Client: The target is an RNA-binding protein from Leptospiraceae, possibly a single domain of it: MSSLVAIDGFNLIYKFPETEELMYQNQLGKARAVVLEWIELYSKKKKNQTFHVFFDGKKEIASEVYQETFGKLHVYFSRERKADDLIKEFVRTQARPSDVQVVSSDKEIFFHAKKWGARPISSEEFAALILAETSPKKAEPDSEDYKDKKLGSEEMEYWKNLFRKGR

The starting nanobody, numbered sequentially like the target, is: QVQLVESGGGLVQAGDSLRLSCAASGRTDSIDLMGWFRQAPGKERERVASINVIFGLTDYADSVKGRFTISRDNAKRTLYLQMNTLKPEDTAVYYCAARGRDGPIYWGQGTQVTVSS

Co-folded model of the target and the binder:
Amino acid sequence: MSSLVAIDGFNLIYKFPETEELMYQNQLGKARAVVLEWIELYSKKKKNQTFHVFFDGKKEIASEVYQETFGKLHVYFSRERKADDLIKEFVRTQARPSDVQVVSSDKEIFFHAKKWGARPISSEEFAALILAETSPKKAEPDSEDYKDKKLGSEEMEYWKNLFRKGR
Amino acid sequence: QVQLVESGGGLVQAGDSLRLSCAASGRTDSIDLMGWFRQAPGKERERVASINVIFGLTDYADSVKGRFTISRDNAKRTLYLQMNTLKPEDTAVYYCAARGRDGPIYWGQGTQVTVSS
Repeated sequence: MSSLVAIDGFNLIYKFPETEELMYQNQLGKARAVVLEWIELYSKKKKNQTFHVFFDGKKEIASEVYQETFGKLHVYFSRERKADDLIKEFVRTQARPSDVQVVSSDKEIFFHAKKWGARPISSEEFAALILAETSPKKAEPDSEDYKDKKLGSEEMEYWKNLFRKGR
Repeated sequence: QVQLVESGGGLVQAGDSLRLSCAASGRTDSIDLMGWFRQAPGKERERVASINVIFGLTDYADSVKGRFTISRDNAKRTLYLQMNTLKPEDTAVYYCAARGRDGPIYWGQGTQVTVSS
């Protein structure tokens, strides 16, 4: 049975030093592209999940919500509504909210998800999952026989540095 | 303040296809979820399929998965149900439903679908 992962896009962006720095430089498009690449790479190891990433702040779009794909990811942009309102609506309109994992550190989103029976996880925790699953030494191969091993402290630090390349 | 009118029902044979339509009118700008329900004689009304208006995500009852397809034409404000490989157990009155963001549920009058063996 497949599940859905609904991600507060900008909330997650701020949990990685590289994409946070891009936001400080007003490079929103690049920050979005980088975090979407990381989520897309992570998604390749999660065959029974669909990924839905929410951003706000595209006031120039013609419709209330514009959607596109990024690899296997579903990406949503709002014109006037906040991303948190879209995520709440996403959860509320599912036939089985318990199939939805919600990624955000925003308290209102987190508690709304719990109230509706969805499965919230903080953006910090999800960022750690991305780091652990996409490490070069721990990256899951396309082959079915590869199996993740526990990281040692030295390997974990090396892995984190690959994601923390500030520019 | 939302009116829903179903059409496309009828009598068909098992294995046939049928397409239901639901025209929505009135104050539809607050609708966030639409769907099809059915009620067979002596049974409770059950959800057949739903579609999220903004996100376009669909969900199906297990009994129709793979055979029925829900879709929506935003420009015409019309909801569709394509029913393929119909079985006698699909015989029911089919209802269009829409839910407002504030919680009200609107129903159509229903259209009869009868599948003979």

Consultant: All structures and binding effects here are computer predictions, not measurements.

Client: Does R101D in the binder enhance affinity over the parent sequence?

Consultant: No, predicted affinity is diminished. Arg101, in CDR3, forms a salt bridge with the target's Glu89, though it also lies near the target's positively charged Arg81. Aspartate gives no reliable pose, perhaps because it would repel Glu89.

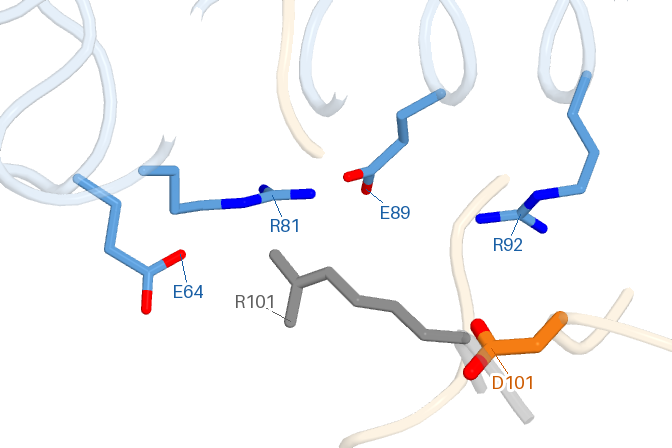
R101D near target Glu89, Arg81 and Arg92, with the old side chain gray, the new one orange and target residues blue. Each close-up shows one of several predicted models, with close polar atoms joined by dashes; the text goes by what most predictions agree on, which may be fewer bonds.

Client: In a word or two, what does D32N do to binding?

Consultant: Steep decline, as predicted. Asp32, in CDR1, makes a salt bridge to target Arg92 and rests on Thr93, close to the like-charged Glu89. Asparagine is similar in size but neutral, and the pose becomes uncertain, suggesting that the bridge outweighs any repulsion.

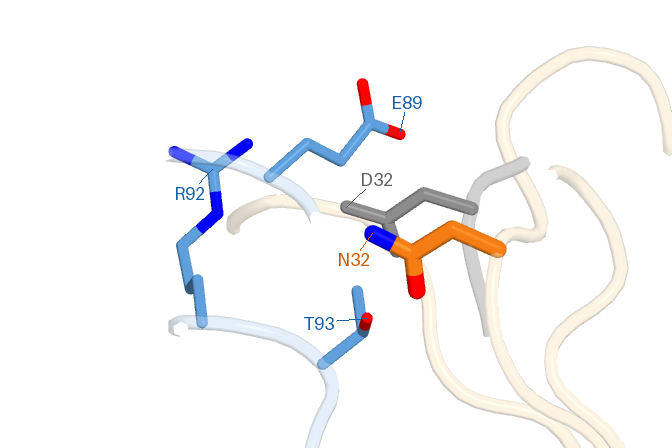
D32N beside target Glu89, Arg92 and Thr93.

Client: Should D32Q be avoided?

Consultant: Yes, predicted binding drops sharply, with no dependable pose. Glutamine reaches farther than aspartate but cannot form a salt bridge with target Arg92 either.

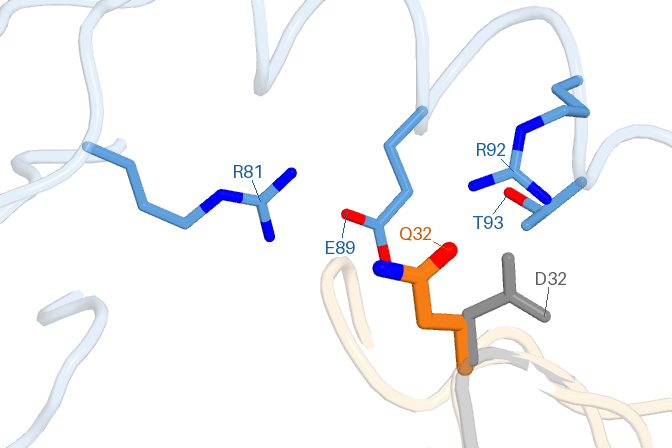
D32Q overlaid on the parent's pose, with target Glu89, Arg92 and Thr93.

Client: Do F55L and R99A together make it a weaker binder?

Consultant: Yes, much weaker in the prediction. Phe55, in CDR2, nestles against the target's Phe54, Tyr76, Leu86, Glu89 and Phe90, a largely hydrophobic patch. Arg99, in CDR3, hydrogen-bonds to the backbone of target Arg92 despite their like charges. No clear pose remains, and this step cannot separate the two changes.

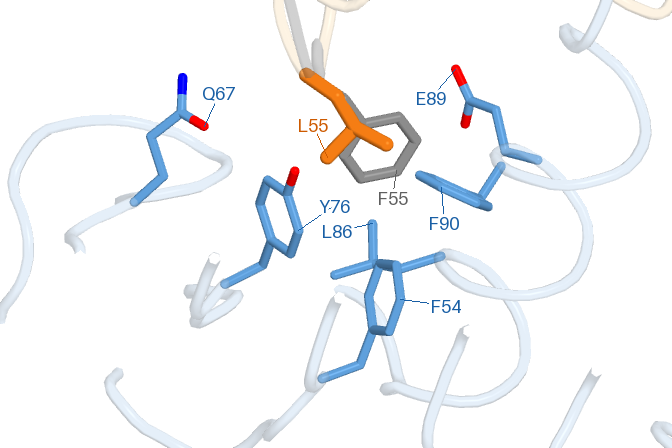
F55L overlaid on the parent's pose, with target Phe54, Tyr76 and Phe90.

Client: Which binds more tightly, R99K or the parent sequence?

Consultant: The parent is predicted to, by far. Lysine keeps the charge, yet its placement is unresolved. The hydrogen bond to the target's Arg92 backbone may need arginine's reach and flat guanidinium group.

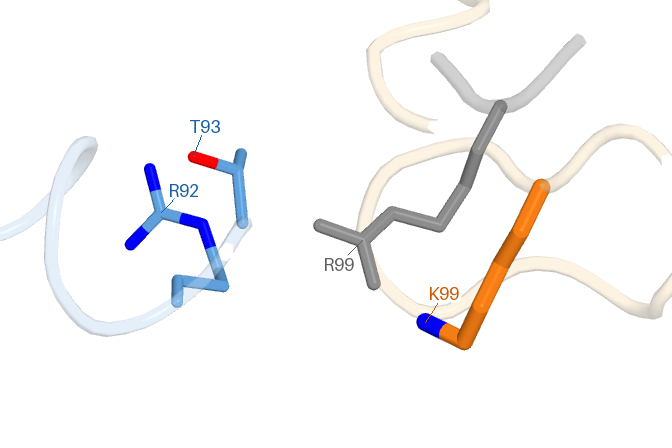
R99K beside target Arg92 and Thr93.

Client: Does R101Y show enhanced affinity?

Consultant: No, computed affinity is greatly diminished, and the pose is unreliable. Tyrosine gives up the salt bridge to target Glu89. It fares worse than aspartate did, so charge alone is not the explanation; the ring may fit poorly here.

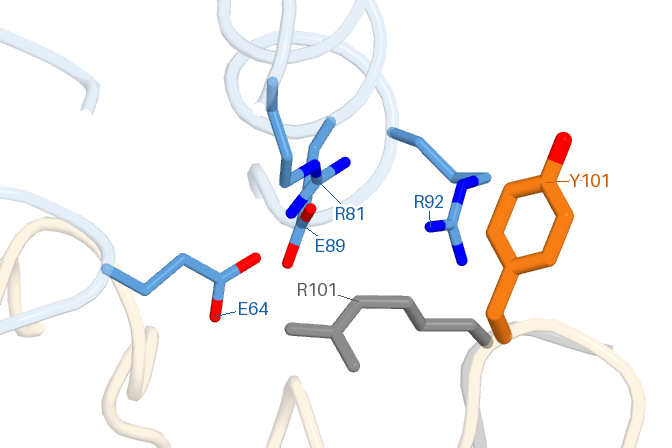
R101Y overlaid on the parent's pose, with target Arg81, Glu89 and Arg92.

Client: Describe the consequence of F55Y.

Consultant: Decline, according to the prediction. The ring survives, but no trustworthy pose does. The added hydroxyl may be hard to accommodate among the target's Phe54, Leu86 and Phe90.

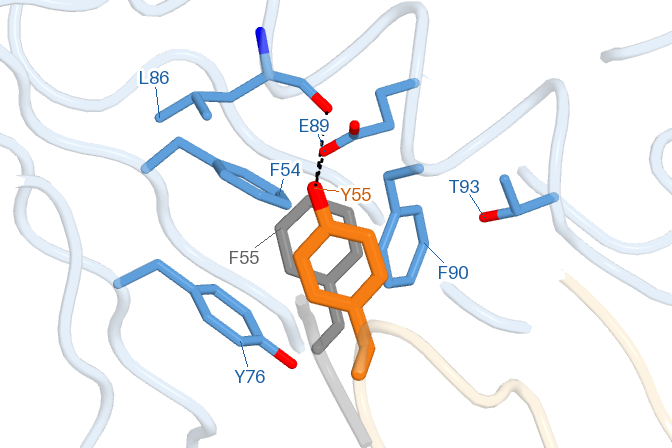
F55Y among target Phe54, Tyr76, Leu86 and Phe90.

Client: Is R99I one to avoid?

Consultant: Yes, expected binding falls steeply, and the pose is in doubt. Isoleucine removes the like charge beside target Arg92, but its side chain cannot hydrogen-bond to that backbone, which seems to matter more.

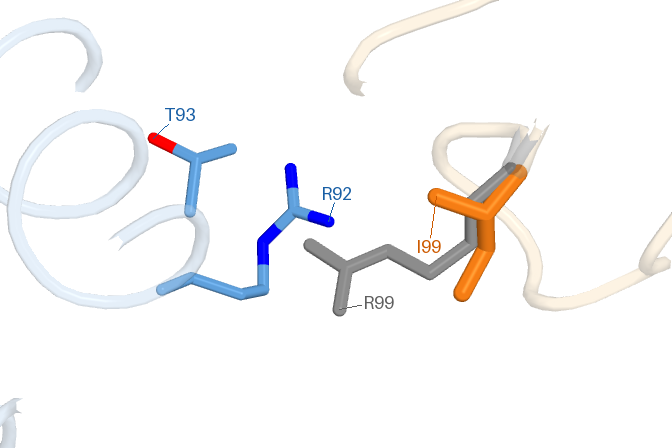
R99I overlaid on the parent's pose, with target Arg92 and Thr93.

Client: I was wondering whether F55L on its own makes a weaker binder.

Consultant: Yes, a far weaker one is predicted, so this change does harm even without R99A. No firm pose emerges. Leucine is hydrophobic, but probably lacks the broad, flat face that suits the target's aromatic patch.

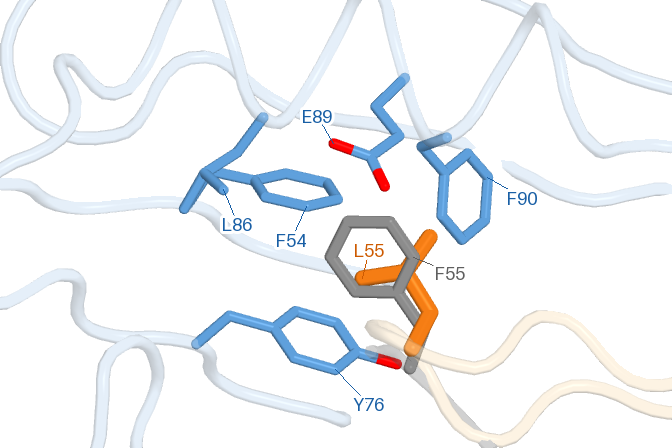
F55L overlaid on the parent's pose, with target Phe54, Tyr76, Leu86 and Phe90.

Client: Compare F55H plus R99D with the parent sequence: which binds more tightly?

Consultant: The parent, by a wide predicted margin. Histidine offers the target's hydrophobic patch a smaller, polar ring, and aspartate cannot donate Arg99's hydrogen bond. Either or both could explain why the variant has no settled pose.

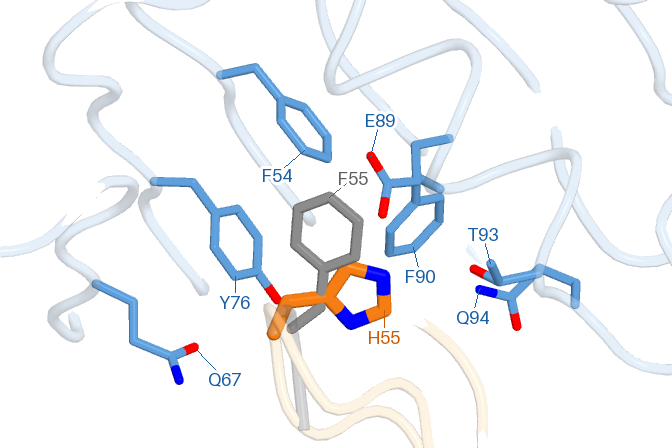
F55H overlaid on the parent's pose, with target Phe54, Tyr76 and Phe90.

Client: Does G100A enhance affinity?

Consultant: No, predicted affinity is comparable. Gly100, in CDR3, only grazes target Arg92, and alanine makes no lasting contact. The binder's Ile54 gains packing against target Glu89 without evident benefit, and the parent sequence stays.

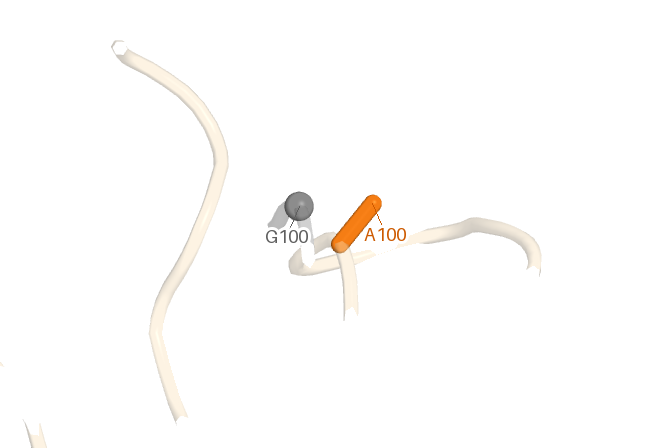
G100A, with no target residue close enough to draw.

Client: How would you sum up F55A?

Consultant: A large predicted decline. A methyl group would leave most of Phe55's place on the target's hydrophobic patch empty, and no convincing pose results.

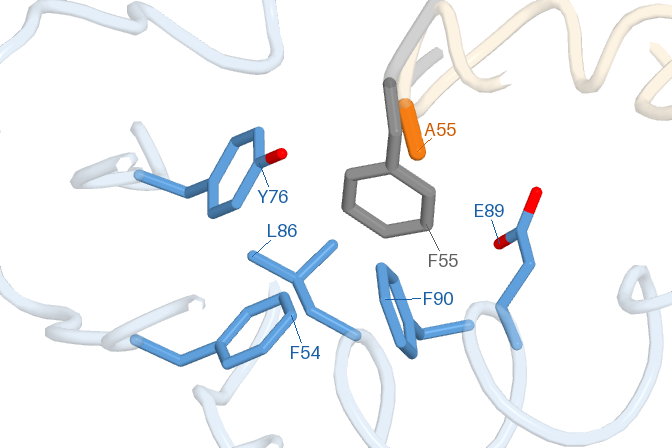
F55A overlaid on the parent's pose, with target Phe54, Tyr76, Leu86 and Phe90.

Client: Should D32E be avoided?

Consultant: No, it greatly boosts predicted binding and joins the parent sequence. Glutamate keeps the salt bridge to target Arg92 and the contact with Thr93, and now also packs against Arg92 and Glu89, despite sharing the latter's charge. The binder's Arg99 also loses its like-charge encounter with Arg92. Since glutamine fared badly, the extra length seems to help only when the charge is kept.

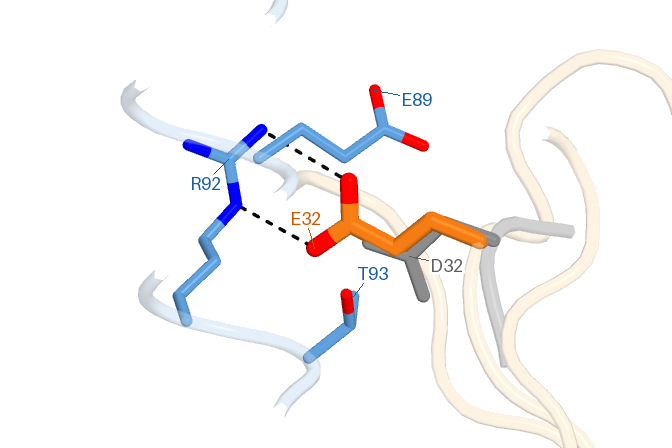
D32E beside target Glu89, Arg92 and Thr93.

Client: Might you tell me whether D59E weakens binding?

Consultant: Yes, severely, in the prediction. Asp59, in CDR2, rests on target Ala95 and forms a salt bridge with Arg96. With glutamate the pose shifts, the bridge is gone, and the side chain merely brushes Gln94 and Ala95. This spot apparently suits the shorter acid.

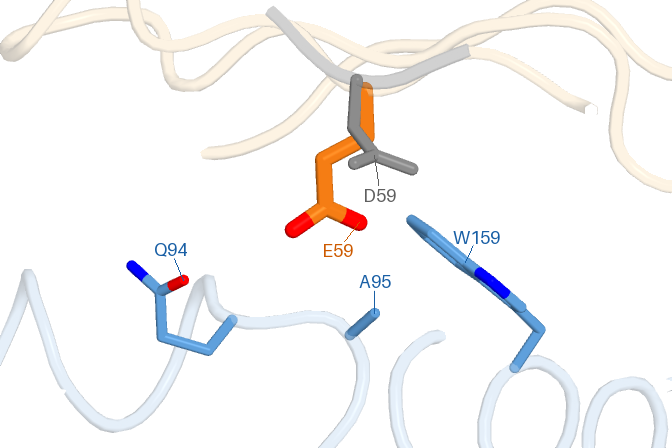
D59E with the old binder overlaid on the new pose, near target Gln94, Ala95 and Trp159.

Client: Which binds more tightly, N52Q with F55D or the parent sequence?

Consultant: The parent is expected to, by a long way. Asn52, in CDR2, hydrogen-bonds to target Thr93 and lies against it. Glutamine might overshoot that partner, while Asp55 would put a charge on the hydrophobic patch, near Glu89. The pose is indeterminate, and neither change can be singled out.

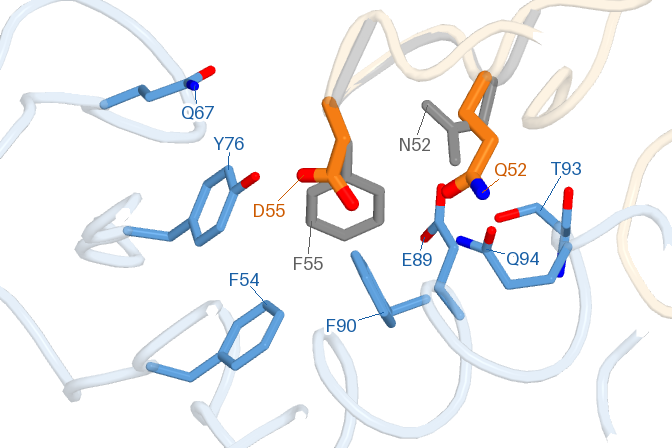
N52Q and F55D overlaid on the parent's pose, with target Phe54, Glu89, Phe90 and Thr93.

Client: Do I54N and G103Q together enhance affinity?

Consultant: Yes, predicted affinity is enhanced, and both enter the parent sequence. In CDR2, Asn54 keeps isoleucine's contact with target Val65 and adds a hydrogen bond to Glu89 as the pose shifts. Position 103, in CDR3, has no stable target contact before or after. The new bond is a plausible cause, but neither change appears alone.

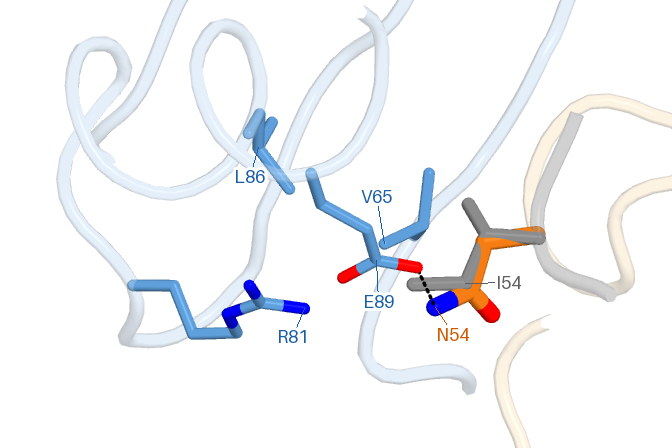
I54N near target Val65, Leu86 and Glu89.

Client: What does P104S do?

Consultant: Improvement, as computed, so it is carried forward. Neither proline nor serine at this CDR3 position holds a contact with the target. The pose shifts again: the binder's Glu32 regains packing against target Arg92 and Thr93, while its Arg101 stops packing against Arg92. Removing proline may let the loop settle differently, but the contacts leave the cause open.

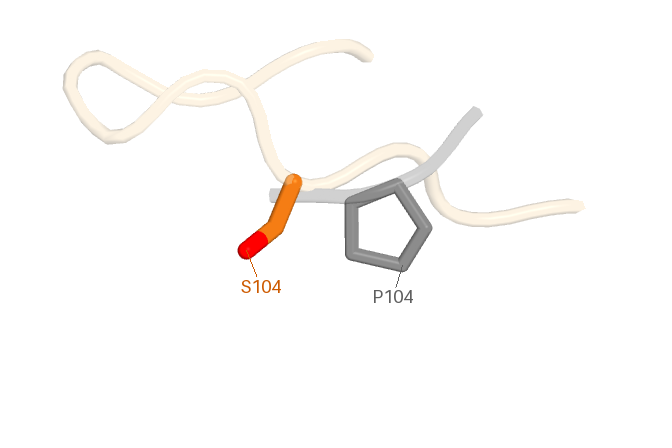
P104S, with no target residue near enough to show.

Client: Should E32D be avoided?

Consultant: Yes, predicted binding drops. Aspartate retains the salt bridge to target Arg92 and contacts with Glu89 and Thr93, but no longer packs against Arg92. The binder's Arg101 recovers a salt bridge to Glu89, evidently without compensating. Glu32 stays.

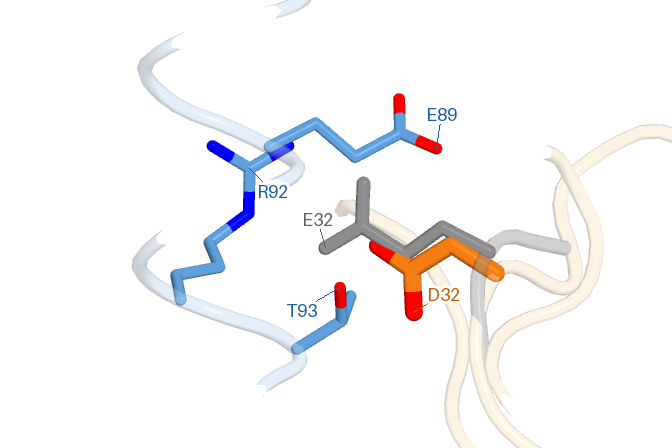
E32D beside target Glu89, Arg92 and Thr93.

Client: Which design is best overall?

Consultant: The one carrying D32E, I54N, G103Q and P104S, with a confidently modelled interface and far better predicted binding than the start: QVQLVESGGGLVQAGDSLRLSCAASGRTDSIELMGWFRQAPGKERERVASINVNFGLTDYADSVKGRFTISRDNAKRTLYLQMNTLKPEDTAVYYCAARGRDQSIYWGQGTQVTVSS

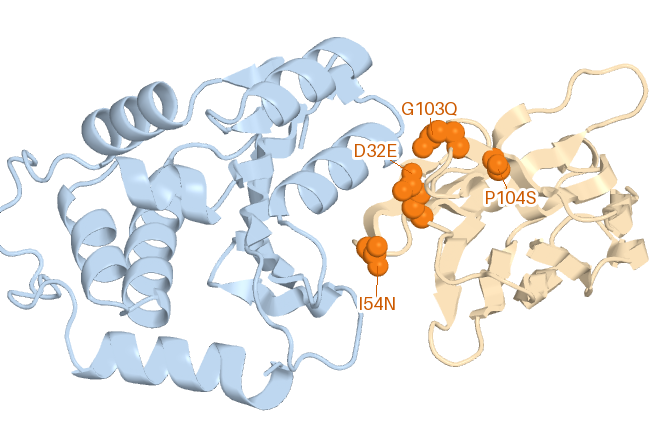
The final complex, with the target pale blue, the binder pale orange and the changed side chains as orange spheres.

Client: So what does this target want from a binder?

Consultant: The predictions favor phenylalanine at binder position 55, against the target's Phe54, Tyr76 and Phe90. They favor two acids of particular lengths: glutamate at 32 for target Arg92, and aspartate at 59 for target Arg96. Arginine is preferred at 99, bonding to the target's Arg92 backbone, and at 101, although the final design lacks that residue's original salt bridge.

Around these, the binder's Leu33 and Asn52 meet target Thr93, Leu57 meets His52 and Phe90, and Asn54 bonds to Glu89. Asn54 is favored only as tested alongside Gln103, and Ser104 seems to help indirectly. The predictions argue against neutral amides at 32, smaller or more polar side chains at 55, and even the conservative-looking swaps R99K and D59E.